The target was a KOW domain-containing protein from an unclassified tailed phage (Caudoviricetes), possibly a single domain of it. Its binding site spanned strands and loops and mixed hydrophobic side chains with charged ones.

Target sequence: MKSSIRKVPEALTSGDRIIFSQGMGGTGEVVTVKSVTFDDGEIAYIHTNEKPFPILSLIDNTVKLAA

Starting minibinder, 87 residues: SDEELAKAYIKRGMALVDELEEALENNPNAAGLPKSAFDEVKKINKKLGDILRNSDKLSKEVRRGIKLFRKKVQVLLKAAGIELDDD

Here is the predicted structure of the unmutated complex.
């Protein structure tokens, strides 16, 4: 099973399954991308079906896709 | 230095935000969350805002980290229904 593909937020599409980890030692959680929006600067807002508020990332950081 | 101080505040602030986000997912109306934890996040947010505005010697990475943190706080407090008097 492939599990090491990573994308920058602008490459994410609705339905993508990504692994969200919080902080050090956090358990990876699989979430489903609903949409991605951007502010004027350097921050992407990754909206998911599972979380009540967006995951924020710098636009040049990558997120890991789930299998 | 301002650089090292900012790094420390970001580290502590991000950990608090992560805990509070998880708590809100489990208790969406923020009932039972300690007000002091949100107050501490607000204090760190103000301190980092001051550092960002008053220091011209921060590395690019630290400046971007401050901006990311402050946006996460805005999202967190809005989700919790807490007024943010930032900036």
């Amino acid at each position: 099973m492939k599990s090491s593909i990573r994308k920058v937020p602008e490459a994410l599409t609705s339905g993508d399954r990504i692994i969200f980890s919080q902080g050090m030692g956090g358990t990876g959680e699989v979430v489903t991308v609903k949409s991605v929006t951007f502010d004027d600067g350097e921050i992407a807002y990754i909206h998911t079906n599972e979380k009540p508020f967006p995951i924020l990332s710098l636009i040049d950081n990558t997120v890991k896709l789930a299998a | 230095s301002d650089e090292e101080l900012a790094k420390a505040y970001i580290k502590r602030g991000m950990a608090l935000v992560d805990e509070l986000e998880e708590a809100l997912e489990n208790n969406p109306n923020a009932a039972g969350l300690p007000k002091s934890a949100f107050d501490e996040v607000k204090k760190i947010n103000k301190k980092l805002g001051d550092i960002l505005r008053n220091s011209d010697k921060l590395s690019k990475e630290v400046r971007r980290g401050i901006k990311l943190f402050r946006k996460k706080v805005q999202v967190l407090l809005k989700a919790a229904g807490i007024e943010l008097d930032d900036d």

All structures and outcomes here were computed, and none was measured experimentally. Each candidate added mutations to the current lead, the best binder so far. Residues belong to the binder unless marked as the target's.

Candidate 1 was E25K+K71R. In helix 1, E25 formed a salt bridge with target K51 and lay against target P52 and F53; in helix 3, K71 touched target I43. Were the pair adopted, the target was predicted to be held more weakly. R71 gained a salt bridge to target D39, but K25 lost all steady contact, which probably outweighed that gain.

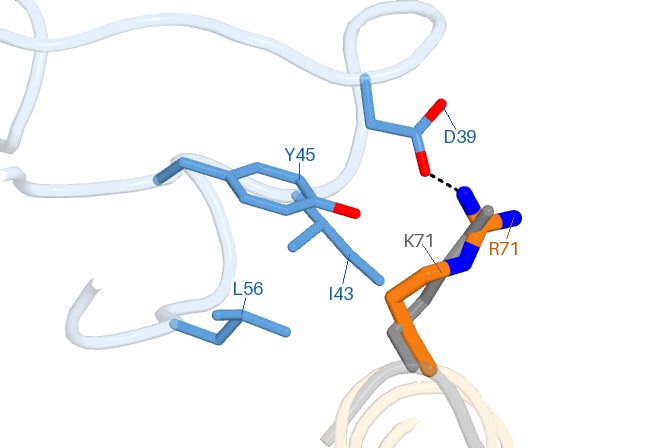
K71R beside target D39 and I43, with the old side chain gray, the new one orange and target residues blue. In every panel, a dashed line is a polar contact in that particular model; the text goes by what most predictions agree on, which may be fewer bonds.

Candidate 2, L68Y+K72Y+V75I+A79V, altered the face of helix 3 that covered target I43, F53, P54 and L56 through L58. Swapping these in gave a far weaker predicted binder. No reliable bound arrangement emerged, perhaps because four enlarged side chains overfilled a snug interface.

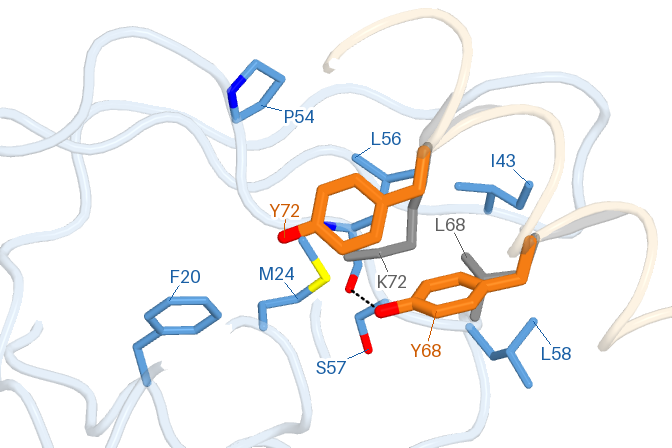
L68Y and K72Y near target I43, L56 and L58.

Candidate 3 brings us to E3Q+K71H+A79G. E3 had no steady partner, K71 touched target I43, and A79 met target F53. The set helped predicted binding and became the current lead. H71 nestled against target D39, D40, I43 and Y45, hydrogen bonding to D40 and Y45. V75 also reached target Y45, while G79 only grazed target F53. Histidine's ring, offering both a flat surface and polar nitrogens, was the likeliest contributor, though it was not tested alone.

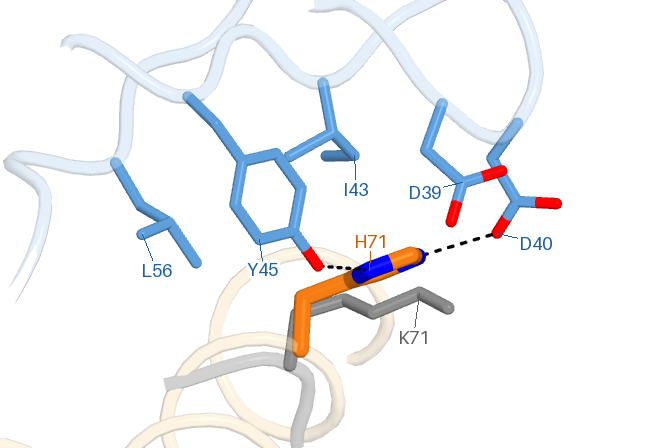
K71H among target D39, D40, I43 and Y45.

Candidate 4 was E21K+L33I+K72H+Q74K. E21 rested on target F53, K72 on target L56, and Q74 brushed target Y45; loop residue L33 had no partner. Taken together, the mutations appeared to favor modelled binding and were kept. K21 and H72 retained those partners, K74 had none, and H71 lay less closely against target D40. The contacts did not explain the gain.

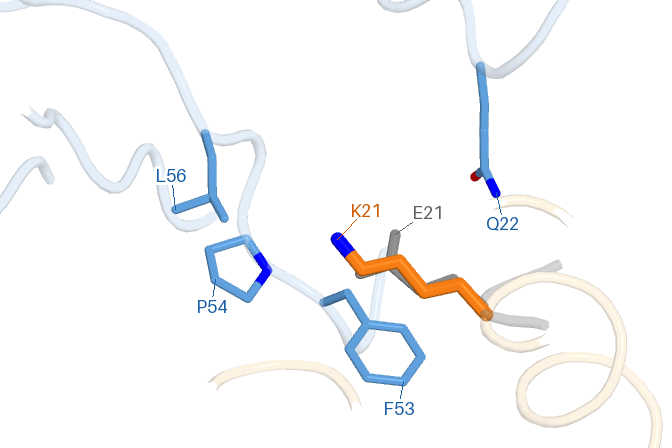
E21K near target Q22 and F53.

Candidate 5, D18M+K21E+E25R, changed helix 1, where D18 shared a backbone hydrogen bond with target Q22, K21 touched target F53, and E25 paired with target K51. With these in place, predicted binding fell. M18 and E21 kept their partners. R25 hydrogen bonded to target Q22 but put positive charge beside target K51, plausibly turning attraction into repulsion.

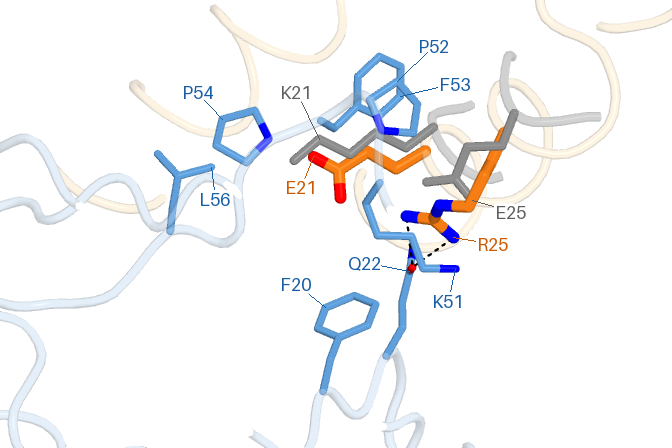
E25R and K21E near target Q22, K51 and F53.

Candidate 6, E19M+N26K, replaced two helix 1 residues lacking steady target contact. Had they been adopted, the target was expected to be held about as tightly. Neither new side chain engaged it, which likely explained the tie, and the current lead stayed.

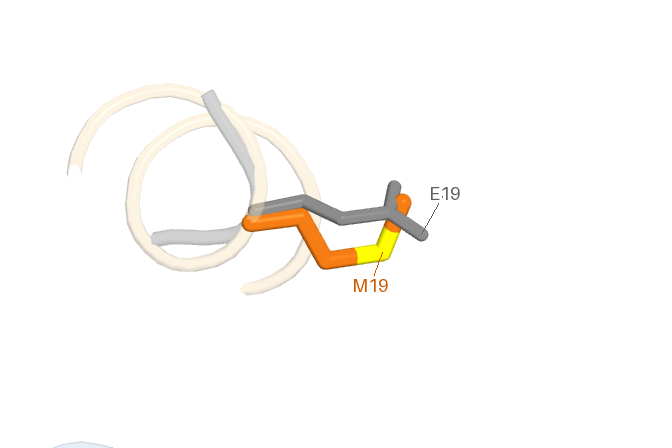
E19M, with no target residue close enough to draw.

Candidate 7, K21E+H71K+H72K, restored three starting residues. K21 touched target F53, H72 touched target L56, and H71 hydrogen bonded to target D40 and Y45. The swap left a weaker predicted binder. K71 formed a salt bridge with target D39 but lacked both hydrogen bonds, and R64 and K67 lost their bridges to target E42. Charge alone seemed a poor substitute for the ring.

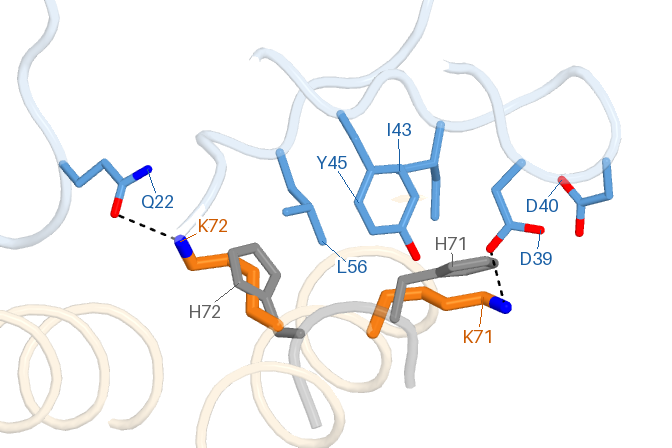
H71K and H72K near target D39, D40, Y45 and L56.

Consider candidate 8, Y9L+E22K+V62T, in helices 1 and 3. Of the old residues, only E22 even brushed the target, at its Q22. The trio helped computed binding and became the current lead. None of the replacements made steady contact, while D18 lost its hydrogen bond and E25 its salt bridge, so the interface offered no explanation.

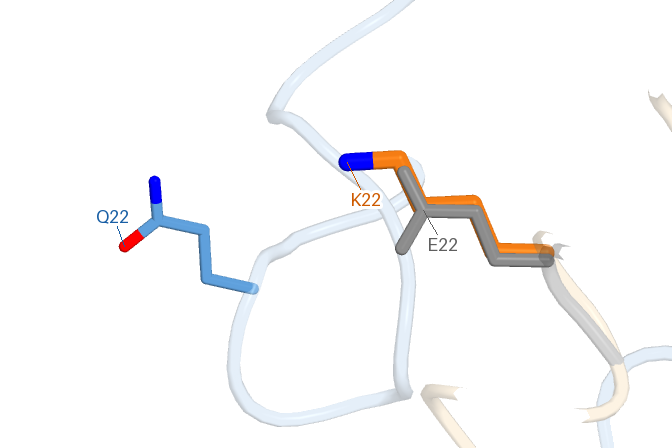
E22K near target Q22.

Candidate 9 was D18G+L24I+L76W. D18 skimmed target G25, while L24 leaned on target F53 and L76 grazed it. As a group, these appeared to strongly disfavor predicted binding. I24 and W76 kept similar contacts, but L68 lost target L58. Flexible glycine may have loosened helix 1, or bulky tryptophan may have shifted helix 3.

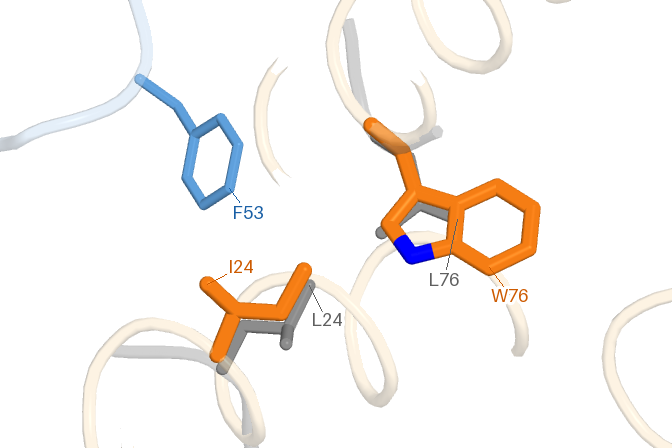
L24I and L76W beside target F53.

Candidate 10 was D18Y+E25Q+L68V. D18 lay near target G25, E25 against target P52 and F53, and L68 among target I43, L56, S57 and L58. With these installed, computed binding fell sharply. Y18 made no steady contact and Q25 kept its neighbors, but V68 reached only target L58, suggesting that valine was too short for this hydrophobic patch.

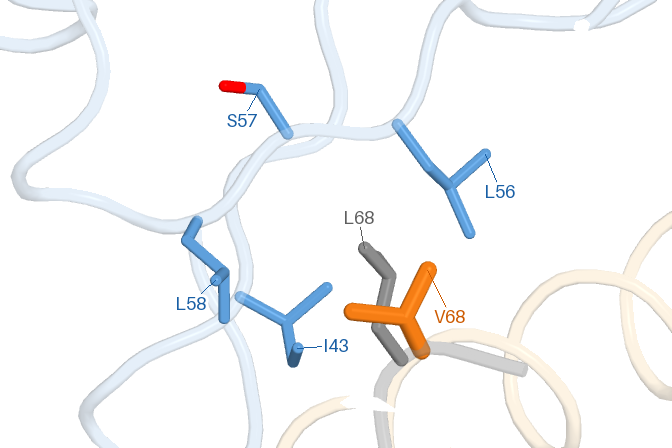
L68V among target I43, L56, S57 and L58.

Candidate 11 was D18S+R64Y+V75L+G79R. R64 formed salt bridges with target E42 and D60, V75 sat among target Y45, F53, P54 and L56, and the other two were marginal. If these were adopted, the predicted grip would be far weaker. The binder could not be placed reliably; lost charge pairing and crowding near target F53 were both possible causes.

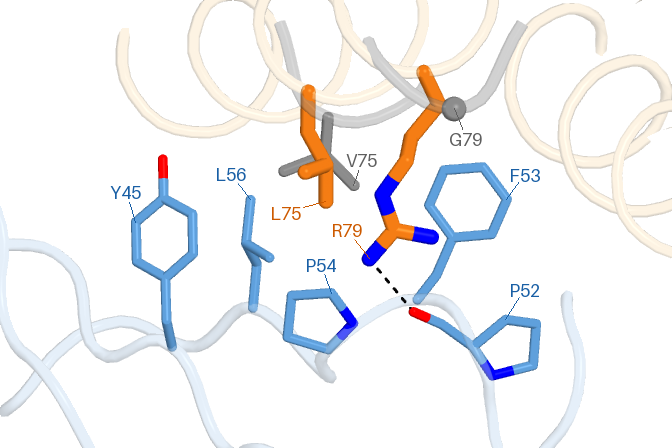
V75L and G79R near target Y45, F53 and P54.

Candidate 12, K21V+E25R+L76I, changed three residues around target F53, which L76 touched only lightly. Exchanging them produced a weaker modelled binder. V21 and H72 picked up target M24, I76 settled against target F53, and R25 hydrogen bonded to the backbone of target G25. Yet arginine again approached target K51, and repulsion may have outweighed the added contacts.

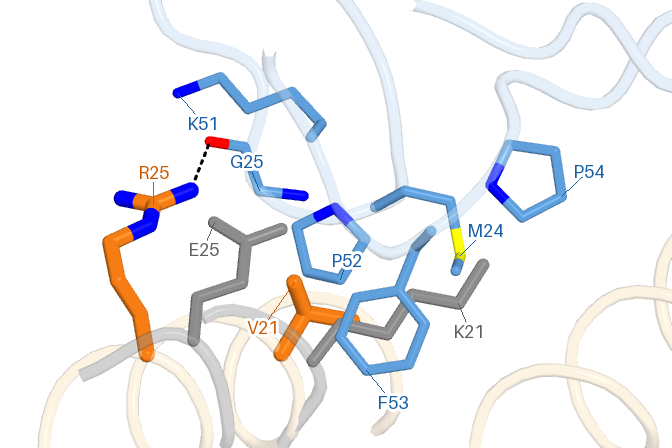
E25R and K21V near target M24, G25, K51 and F53.

Turn to candidate 13, L52K+L84H, in helix 2 and a loop, where neither leucine steadily touched the target. The pair helped predicted binding and became the current lead. The new residues also stayed off the interface, but K67 now lay against target D40, E42 and I43. An indirect adjustment of helix 3 was possible, though unproven.

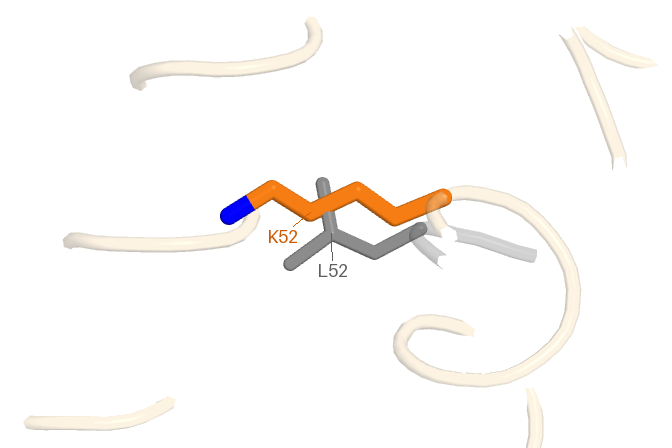
L52K, with no target residue close enough to draw.

Candidate 14 was R12K+K22E+K42V+H71K. Only H71 was substantially engaged, with target D39, D40, I43 and Y45. Taken as a whole, the set appeared to greatly disfavor computed binding. K71 formed salt bridges with both aspartates, and E25 regained target K51, but position 71 lost target Y45. This again suggested that histidine's fit mattered more than extra charge pairs.

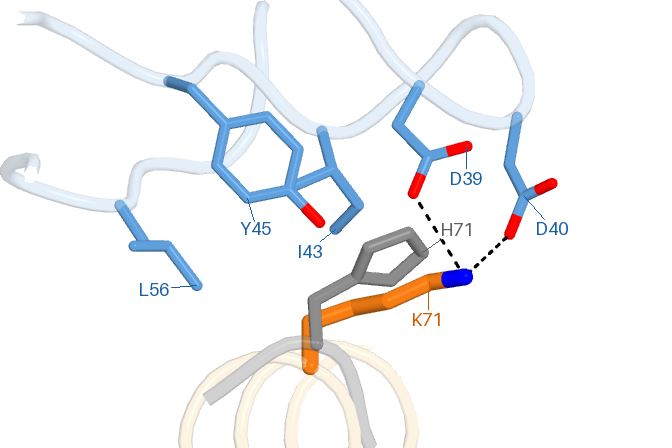
H71K among target D39, D40, I43 and Y45.

Candidate 15 was L24V+K67I+K74Q. L24 touched target F53, K67 paired with target E42 beside target D40 and I43, and K74 grazed target D39 and Y45. With these in place, predicted binding dropped. V24 kept its partner, but I67 retained only target I43, probably because a hydrocarbon chain could not satisfy the neighboring acids.

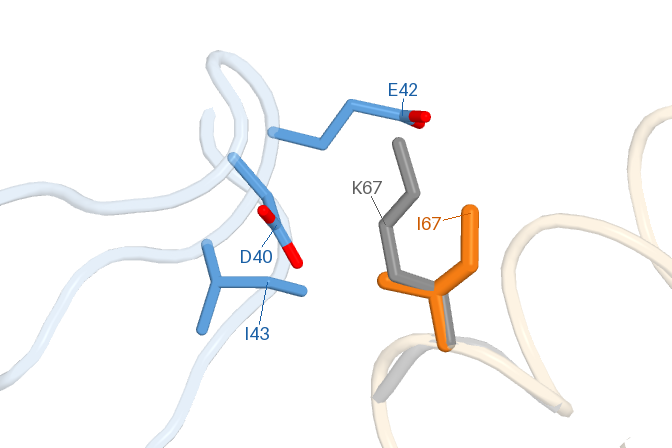
K67I beside target D40, E42 and I43.

Candidate 16 was K21R+L68M+L76E. K21 and, faintly, L76 touched target F53, while L68 filled the patch around target L56. Were these accepted, the target was expected to be held far more weakly. R21 and M68 kept the same partners, but E76 pressed on target F53 and L24 lost it. A charge in these hydrophobic surroundings was a plausible cause, although methionine could not be cleared.

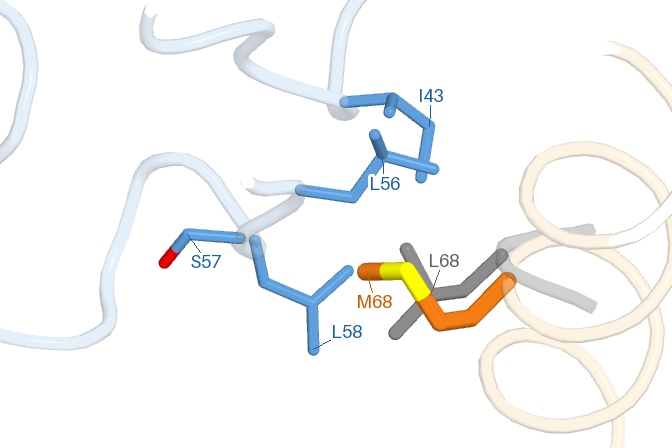
L68M among target I43, L56, S57 and L58.

Candidate 17 was L24V+E25Y+R70Q+K74R. L24 and E25 touched target F53, R70 formed a salt bridge with target D40, and K74 was peripheral. Substituting all four gave a much weaker predicted binder. V24 held its contact, but Y25 kept only target P52, and Q70 and R74 had none. Losses on both helices likely added up.

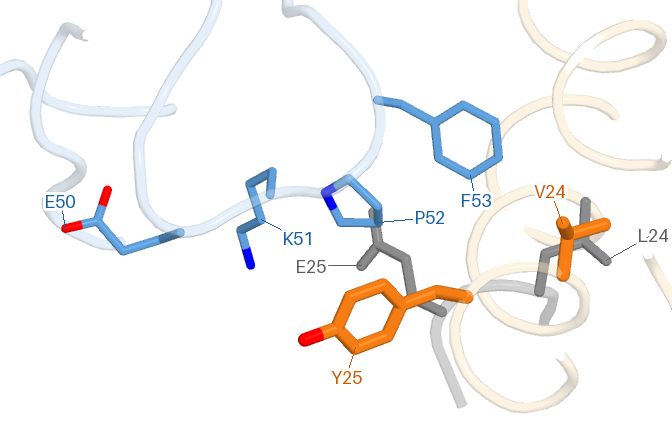
E25Y and L24V near target K51, P52 and F53.

Now take candidate 18, L24F+E25R+R64K+L76A. L24, E25 and L76 bordered target F53, while R64 bridged target E42 and D60. The set badly hurt predicted binding. F24, R25 and A76 all lost target F53, R25 neared the like charge of target K51, and K64 kept only the bridge to target D60. Uncovering the aromatic ring and losing arginine's forked reach probably both contributed.

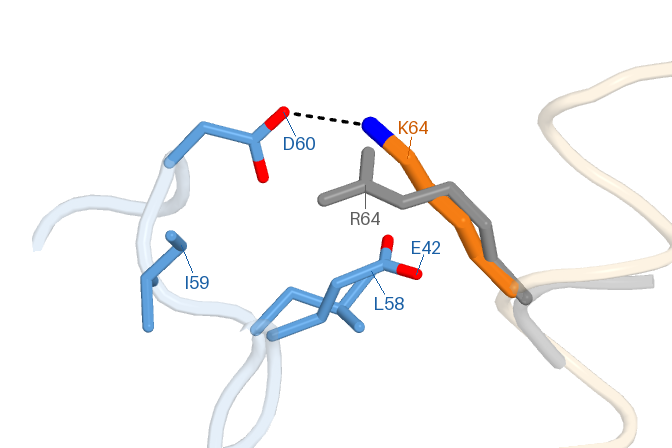
R64K beside target E42, L58 and D60.

The best design was candidate 13, which also carried the mutations of candidates 3, 4 and 8. It was predicted to bind far better than the start, with a confidently modelled interface.

Final sequence: SDQELAKALIKRGMALVDELKKALENNPNAAGIPKSAFDEVKKINKKLGDIKRNSDKLSKETRRGIKLFRHHVKVLLKGAGIEHDDD

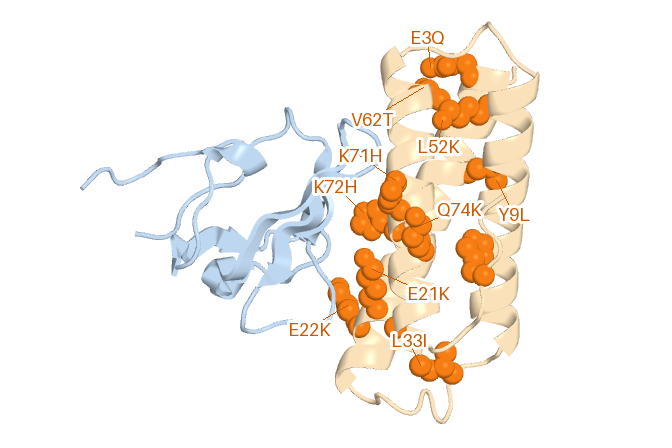
The final complex, with the target pale blue, the binder pale orange and side chains that differ from the start as orange spheres.

The predictions favored a binder with compact hydrophobic residues at the center of helix 3: L68 against target I43 and L56 through L58, and V75 against target Y45, F53, P54 and L56, with H72 also on target L56. Beside them, R64, K67 and R70 supplied positive charge for target D40, E42 and D60. Position 71 fared best as histidine, hydrogen bonding to target D40 and Y45. From helix 1, K21, L24 and E25 covered target F53.

Although mutations always came in groups, the predictions argued against positive charge at 25, lysine at 71, replacing L68, charge at 76, enlarging several helix 3 contacts at once, and removing the basic side chains facing the target's acids.